The binder covers a face of the Sushi domain of *Xenopus tropicalis* inactive serine protease PAMR1 where a short stretch of strand is flanked by loops. Basic side chains, exposed backbone and small hydrophobic patches lie side by side on this surface.

The target sequence is: KSCKDPGAPMNGYRKLPDGAGLSLANHIKVGFKIHYFCNNSYVLSGNQERACLQGAQWSGKQPVCIK

The starting design, an 88-residue helical minibinder, is: SMEDLVYQILGDLENFLKQVKKISPGDKKKIKRVERLIEKLAKYAEKADGRRFFRYLAKLSRYAESPKARDIVKQIREAMEELLRLAQ

Here is the predicted structure of the unmutated complex.
């Protein structure tokens, strides 16, 4: 079971548990987490981390990067 | 850090693709071409290969059809320039 990689938020990025990569056709296994960061001059608002839950759903919502 | 810049470039590349899909949602051929370019750009960012990276970035920039897409290309260029500076 896996969750579809939600990819980077606008003006930000996410770090994967097993290294850098594009979200194209990428999946994250249940039990693993992704962490969000913002580009320079932006501040993260929302969940910094999300977990792939049982049922192949992401916890929380994708955060936003605001100036 | 160099690792953070690589992640930033990858995120910017993904957001560029989102802009292309927003402008040309039914143009599967264009979208596939952009995806292949983004995959090459990601590879060369990870290798800190500036010559190849900027060659492919020039090709990607031809698909920057909105002000936001053009701004993303500028951010990618600046991030790669900083990455190369740190690599010296």
């Amino acid at each position: 079971k896996s969750c579809k990689d939600p990819g980077a938020p606008m003006n930000g990025y996410r770090k994967l548990p097993d290294g850098a990569g594009l979200s194209l056709a990428n999946h994250i296994k249940v039990g693993f987490k992704i962490h969000y960061f913002c580009n320079n001059s932006y501040v993260l608002s929302g969940n910094q981390e999300r977990a792939c839950l049982q049922g192949a759903q992401w916890s929380g919502k994708q955060p936003v990067c605001i100036k | 850090s160099m690792e953070d810049l690589v992640y930033q470039i990858l995120g910017d590349l993904e957001n560029f693709l989102k802009q292309v899909k927003k402008i040309s949602p039914g143009d599967k051929k264009k979208i596939k071409r952009v995806e292949r370019l983004i995959e090459k750009l990601a590879k060369y960012a990870e290798k800190a290969d500036g010559r190849r990276f900027f060659r492919y970035l020039a090709k990607l920039s031809r698909y920057a059809e909105s002000p936001k897409a053009r701004d993303i290309v500028k951010q990618i260029r600046e991030a790669m320039e900083e990455l190369l500076r740190l690599a010296q």

All structures and outcomes here are computed predictions, untested by experiment.

Binder helix 1 makes most of the starting interface. Its D4 and E14 form salt bridges with target K15 and R14, its Y7 lies against target Y13, K15, G19 and A20, and its N15 hydrogen-bonds to the backbone of target P9. Helix 2 covers target L22 and L24. Each design is built on the baseline, meaning the best design so far.

The first design carries L10N/E39F/D71E/Q75Y, and predicted affinity is about unchanged. Binder N10 still touches target L22 but exchanges the leucine's packing against A20 and G21 for a hydrogen bond to the A20 backbone, while binder Y7 loses its own bond there. The other new side chains only graze the target. The start remains the baseline.

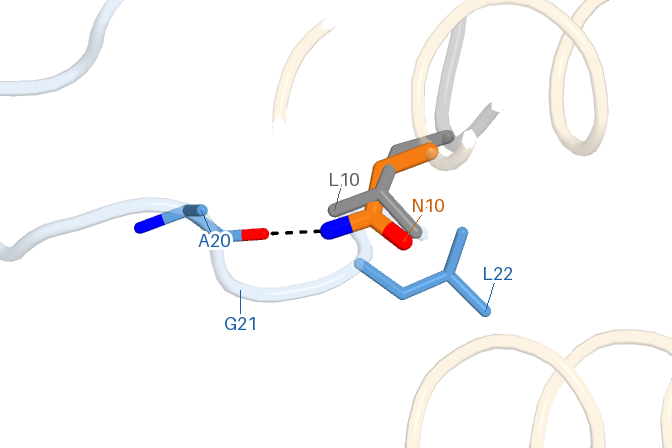
L10N is shown beside target A20, G21 and L22, with the old side chain gray, the new one orange and target residues blue. Here and below, any dashes link polar atoms that lie close in one sampled model; a bond that most other predictions lack is treated as absent in the text.

With E14Y/N15Y/I38M/A42L, predicted affinity is lower. The binder cannot be placed reliably, so its new contacts are unknown. Removing the salt bridge to target R14 and the backbone hydrogen bonds made by binder E14 and N15 is a plausible cause, as is crowding target L22 with the helix 2 mutations.

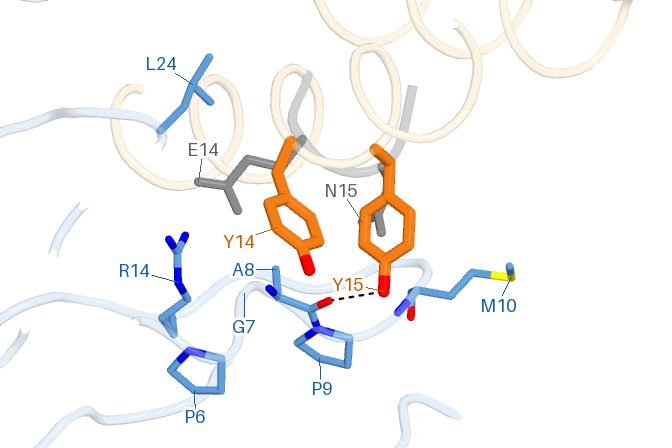
N15Y and E14Y are shown with target residues including A8, P9, M10 and R14.

L10V/D12L/N15L/K18E gives much lower predicted affinity, again without a trustworthy pose. Binder D12, N15 and K18 hydrogen-bond in the baseline to target N39 and the backbone of P9 and A8, respectively. Leucine side chains cannot make such bonds, which may account for part of the loss.

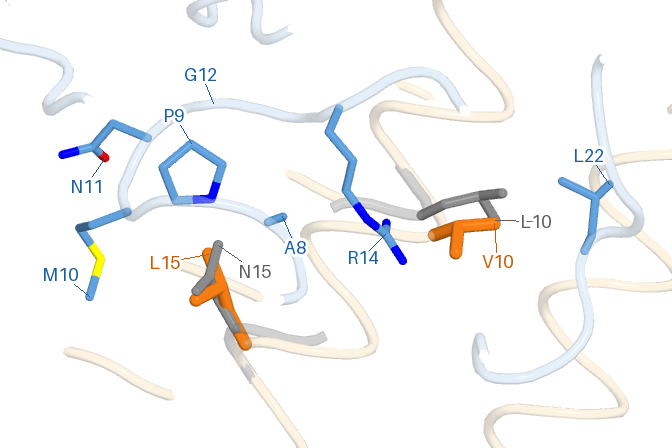
N15L and L10V appear with the target's A8 to G12 segment, R14 and L22.

Q75Y alone leaves predicted affinity about where it was. The glutamine, on binder helix 4, just brushes target N11 and N39, and the tyrosine finds no lasting contact. Elsewhere, binder E14 gains packing against target S23, and binder D12 loses its hydrogen bond to target N39.

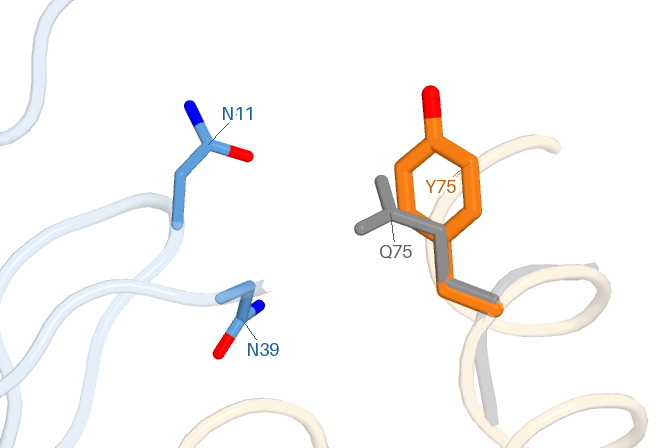
Q75Y is shown with target N11 and N39.

For Q8Y/L10A/G11L/L17M, predicted affinity is much lower and the binding mode is uncertain. Alanine shortens the side chain covering target A20, G21 and L22. Binder G11 sits near target A8 and G12, so a leucine there may hold helix 1 off the surface, though these effects cannot be separated.

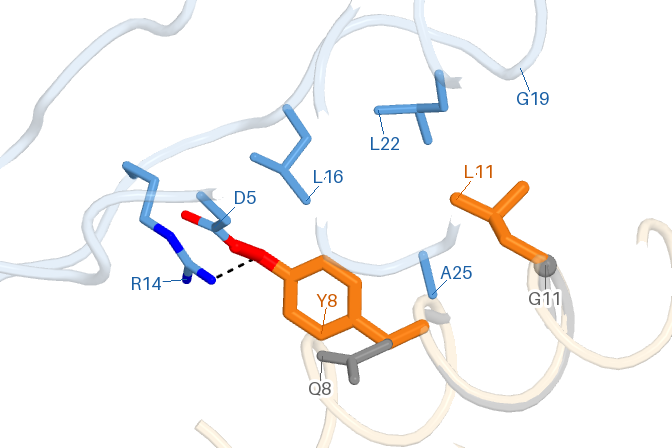
Q8Y and G11L are shown with the old binder laid onto the new pose, among target residues including R14, L16 and L22.

L10N/D12N/E39F/Q75Y gives higher predicted affinity. Binder N10 bonds to the backbone of target A20, and binder N12 keeps the bond to target N39. Binder F39 covers target L22 as well as L24, while binder Y75 now rests against target N39. Binder V6, Y7 and L17 also gain packing along the target's L16 to L24 loop. This differs from the first design only in having D12N and lacking D71E, so a neutral amide at position 12 may help, but it is not tested alone. All four mutations enter the baseline.

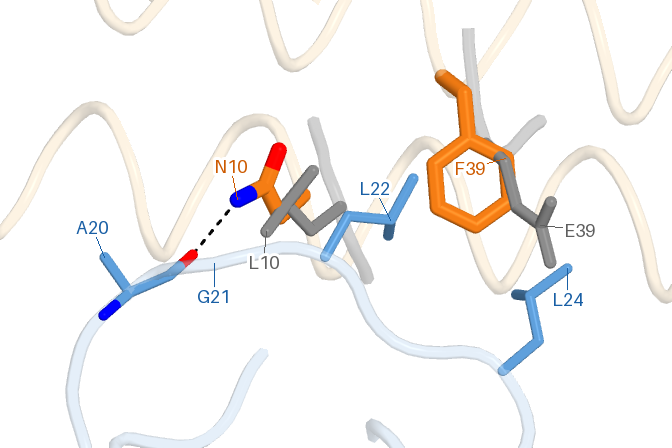
L10N and E39F are shown with target A20, G21, L22 and L24.

Predicted affinity hardly moves with F39L. The binder's leucine touches target L22 and L24 just as phenylalanine does, suggesting that this patch takes a hydrophobic partner without needing a ring. The baseline keeps F39.

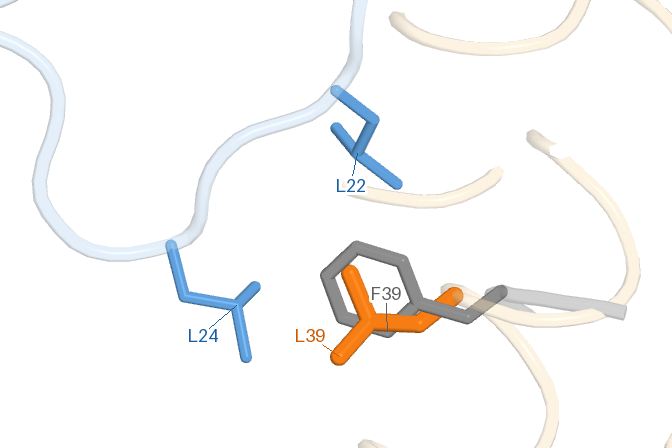
F39L appears beside target L22 and L24.

Q19V, on helix 1, makes predicted affinity much higher. Glutamine and valine both only skim target M10, so direct contact does not explain the size of the gain. Binder K18 now lies against M10, binder K68 leaves M10 to hydrogen-bond with target N11, and binder Y75 bonds to the backbone of target N40. Perhaps the helices settle differently. V19 is carried forward.

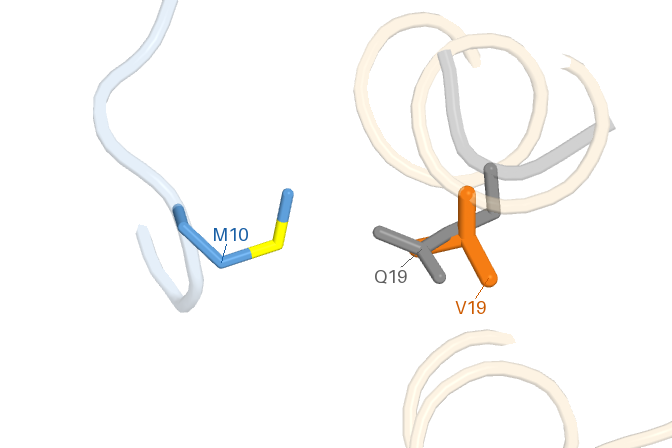
Q19V is shown next to target M10.

After the reversion Y75Q, predicted affinity is much lower. In this baseline the tyrosine lies across target N39, N40 and Y42 and bonds to the N40 backbone. Glutamine bonds to target N11 and N39 instead, and binder Y7 loses hold of target L16. The ring seems valuable once it is seated on this loop, which it was not when added to the starting design.

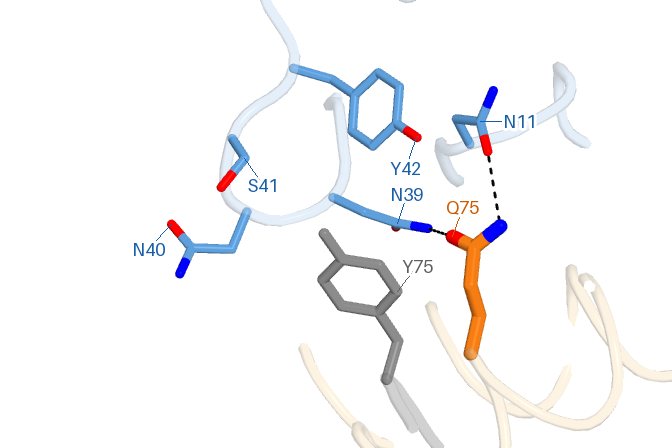
Y75Q is shown with target N11, N39, N40, S41 and Y42.

The design with E3N/V6L/Q8Y/L17W has much lower predicted affinity. Binder Y8 adds contact with target N39 and binder W17 stays on target L24, but binder L6 scarcely reaches target A20. Hydrogen bonds from binder N12 to target N39 and from binder E14 to the target A8 backbone disappear. The added bulk may shift helix 1.

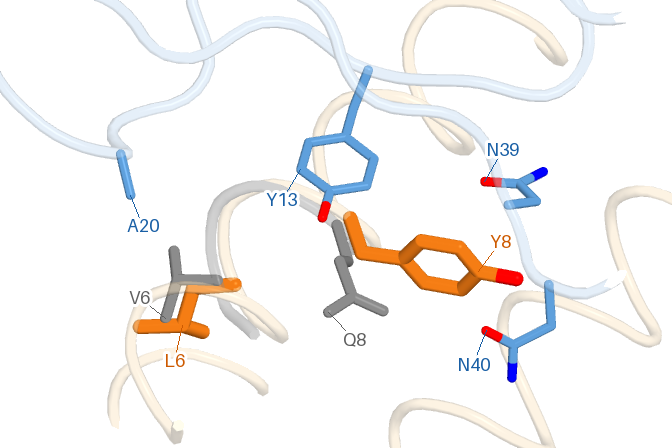
Q8Y and V6L appear with target Y13, A20, N39 and N40.

Predicted affinity is much lower with I38F. On helix 2, the ring reaches target L24 in addition to L22, yet helix 1 suffers: binder V6 leaves target A20, and binder Y7 loses its packing against target Y13 and its bond to the G19 backbone. Binder E3 also ends up near the like-charged target D18. A local gain apparently disturbs the wider fit.

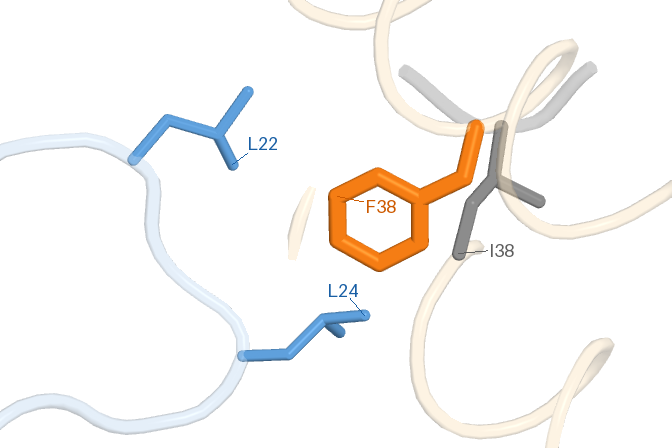
I38F is shown beside target L22 and L24.

Q8Y/E14Q/E35M/K68Y yields much lower predicted affinity, with no dependable placement of the binder. Glutamine cannot keep binder E14's salt bridge to target R14, a plausible contributor. The other mutations, however, also replace side chains that touch target Y13, L24 and N11.

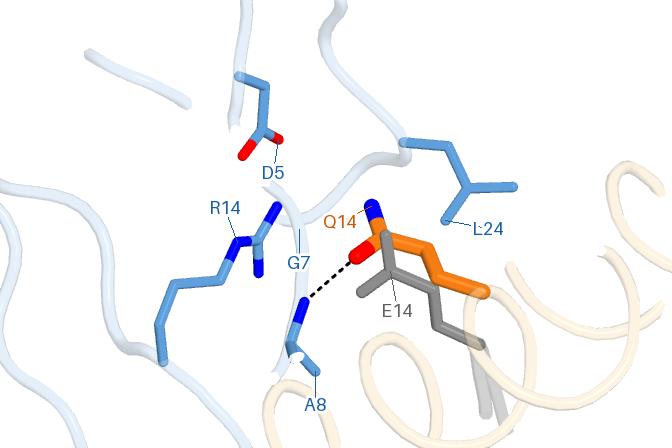
E14Q is shown with target D5, G7, A8, R14 and L24.

With K22E/K29R/K68Q/D71E, predicted affinity is slightly higher. Binder D71 only grazes target Y42, whereas the longer glutamate lies against it, hydrogen-bonds to it and forms a salt bridge with target K67. Binder Q68 gives up the lysine's bond to target N11, and positions 22 and 29 make no persistent contact. The extra reach of E71 is a likely but unisolated explanation, and the whole set joins the baseline.

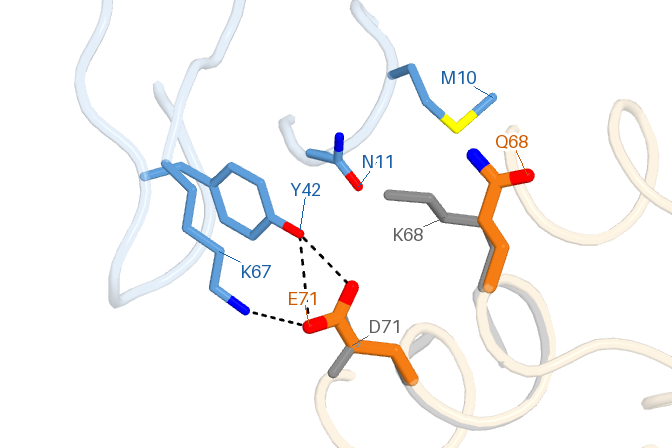
D71E and K68Q appear with target M10, N11, Y42 and K67.

E3S makes little difference to predicted affinity and is not kept. Binder E3 lies at the rim, just within reach of target G19 and A20, and serine is similarly peripheral. Some packing against target L24 and Y42 is lost elsewhere without evident cost.

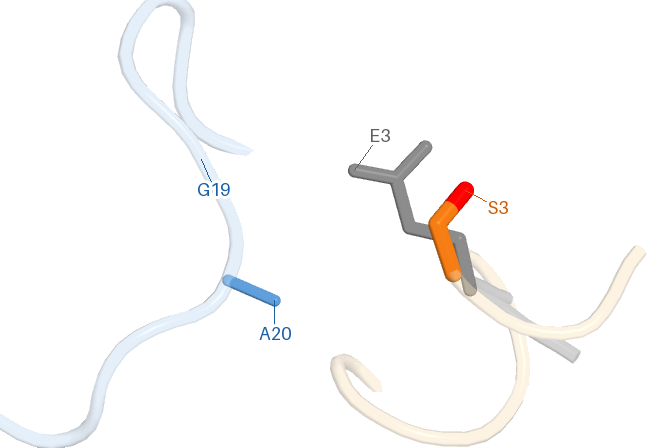
E3S is shown near target G19 and A20.

For K32R/Q68E/K74R/Y75Q, predicted affinity is much lower. Binder Q75 retains contact with target N39 but not N40 or Y42, and binder E71 loses its hydrogen bond to target Y42. The other mutated positions touch the target little or not at all, which points to the missing ring without ruling them out.

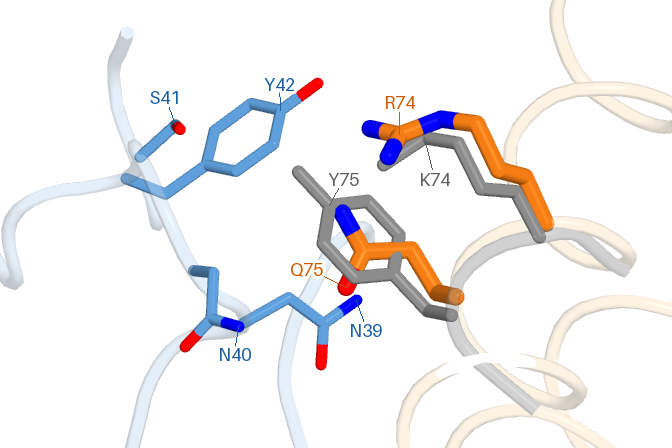
Y75Q and K74R are shown with target N39, N40, S41 and Y42.

Q8F/G11V/L17W/E71I leaves predicted affinity much lower and the pose unresolved. Isoleucine cannot reproduce the polar bonds to target Y42 and K67. Valine also adds bulk where binder G11 approaches target A8, G12 and Y13. Either change, or the new aromatic rings, could be responsible.

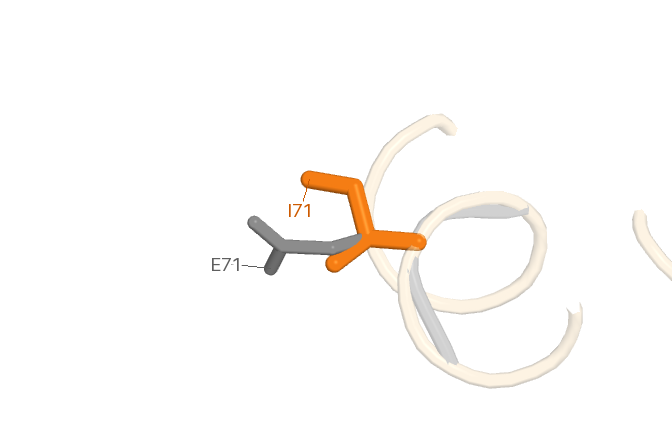
E71I is shown with the old binder laid onto the new pose and no target residue close enough to draw.

Y7D results in lower predicted affinity. The binder's tyrosine spans target Y13, K15, L16, G19 and A20 and bonds to the backbone of L16 and G19. Aspartate reaches only target K15, and its new salt bridge there apparently cannot replace that coverage. Binder N10 also loses its bond to target A20.

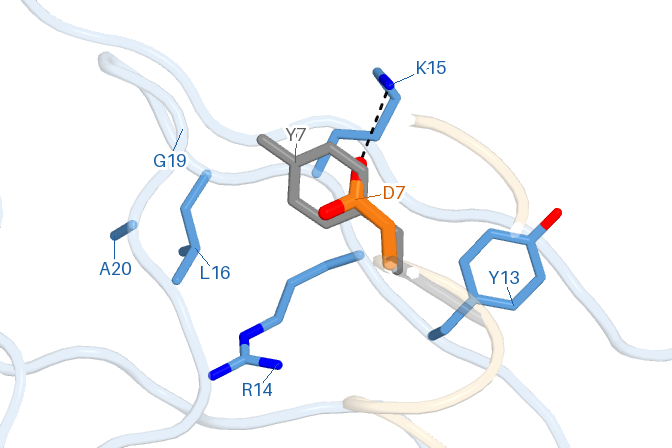
Y7D appears with target Y13, R14, K15, L16, G19 and A20.

Predicted affinity is lower with N15V. Valine preserves packing against target M10 but cannot make the asparagine's hydrogen bonds to the backbone of target P9 and G12, and binder K18 slips off M10. This site seems to need the amide as well as the contact.

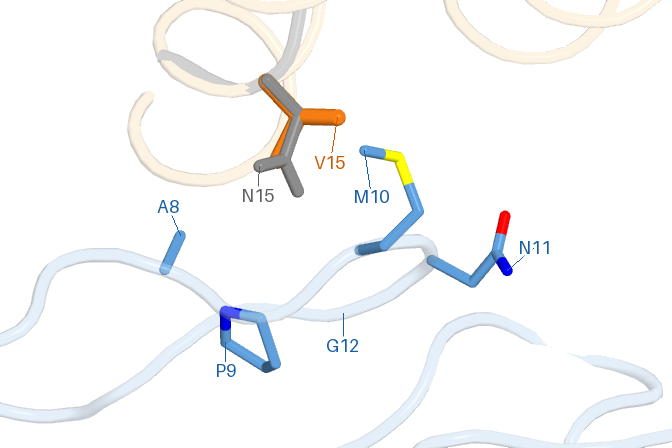
N15V is shown with target A8, P9, M10, N11 and G12.

Y75Q, now made alone in the baseline containing E71, gives lower predicted affinity. Glutamine touches target N39 but loses N40 and Y42, while binder N15 loses its bond to target G12. The penalty is milder than for the earlier single reversion, possibly because binder E71 helps hold helix 4 in place.

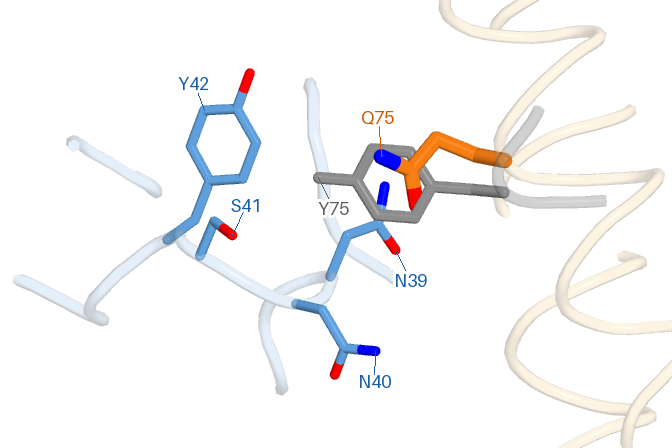
Y75Q appears beside target N39, N40, S41 and Y42.

The best design overall carries L10N/D12N/Q19V/K22E/K29R/E39F/K68Q/D71E/Q75Y. Its predicted affinity is much higher than that of the start, and its interface is modelled with confidence.

Its sequence is: SMEDLVYQINGNLENFLKVVKEISPGDKRKIKRVERLIFKLAKYAEKADGRRFFRYLAKLSRYAESPQAREIVKYIREAMEELLRLAQ

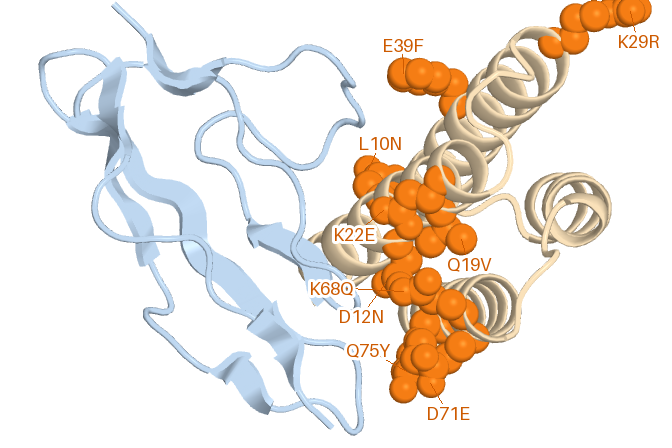
The final complex is shown with the target pale blue, the binder pale orange and side chains that differ from the start as orange spheres.

On this target, the predictions favor a closely fitted helix 1 that matches both charge and exposed backbone. Acidic binder D4 and E14 face target K15 and R14, and a tyrosine at position 7 spans the strand and adjoining loop. Asparagines at binder positions 10, 12 and 15 bond to the target's backbone or N39. Valine is preferred over glutamine at position 19, which rests against target M10 in the final complex.

On either side of that helix, they favor hydrophobic cover for target L22 and L24, with isoleucine at binder position 38 and phenylalanine or leucine at 39, and a foothold for helix 4. There, binder Y75 lies on the target's N39 to Y42 loop and, with less certain benefit, binder E71 reaches target Y42 and K67.

The predictions argue against trading binder Y7 or a seated Y75 for smaller polar residues, removing the amide at position 15, or placing phenylalanine at 38. Aromatic residues at position 8, bulk at 11 and loss of the charge at 14 also look unfavorable, although that evidence comes only from combined mutations.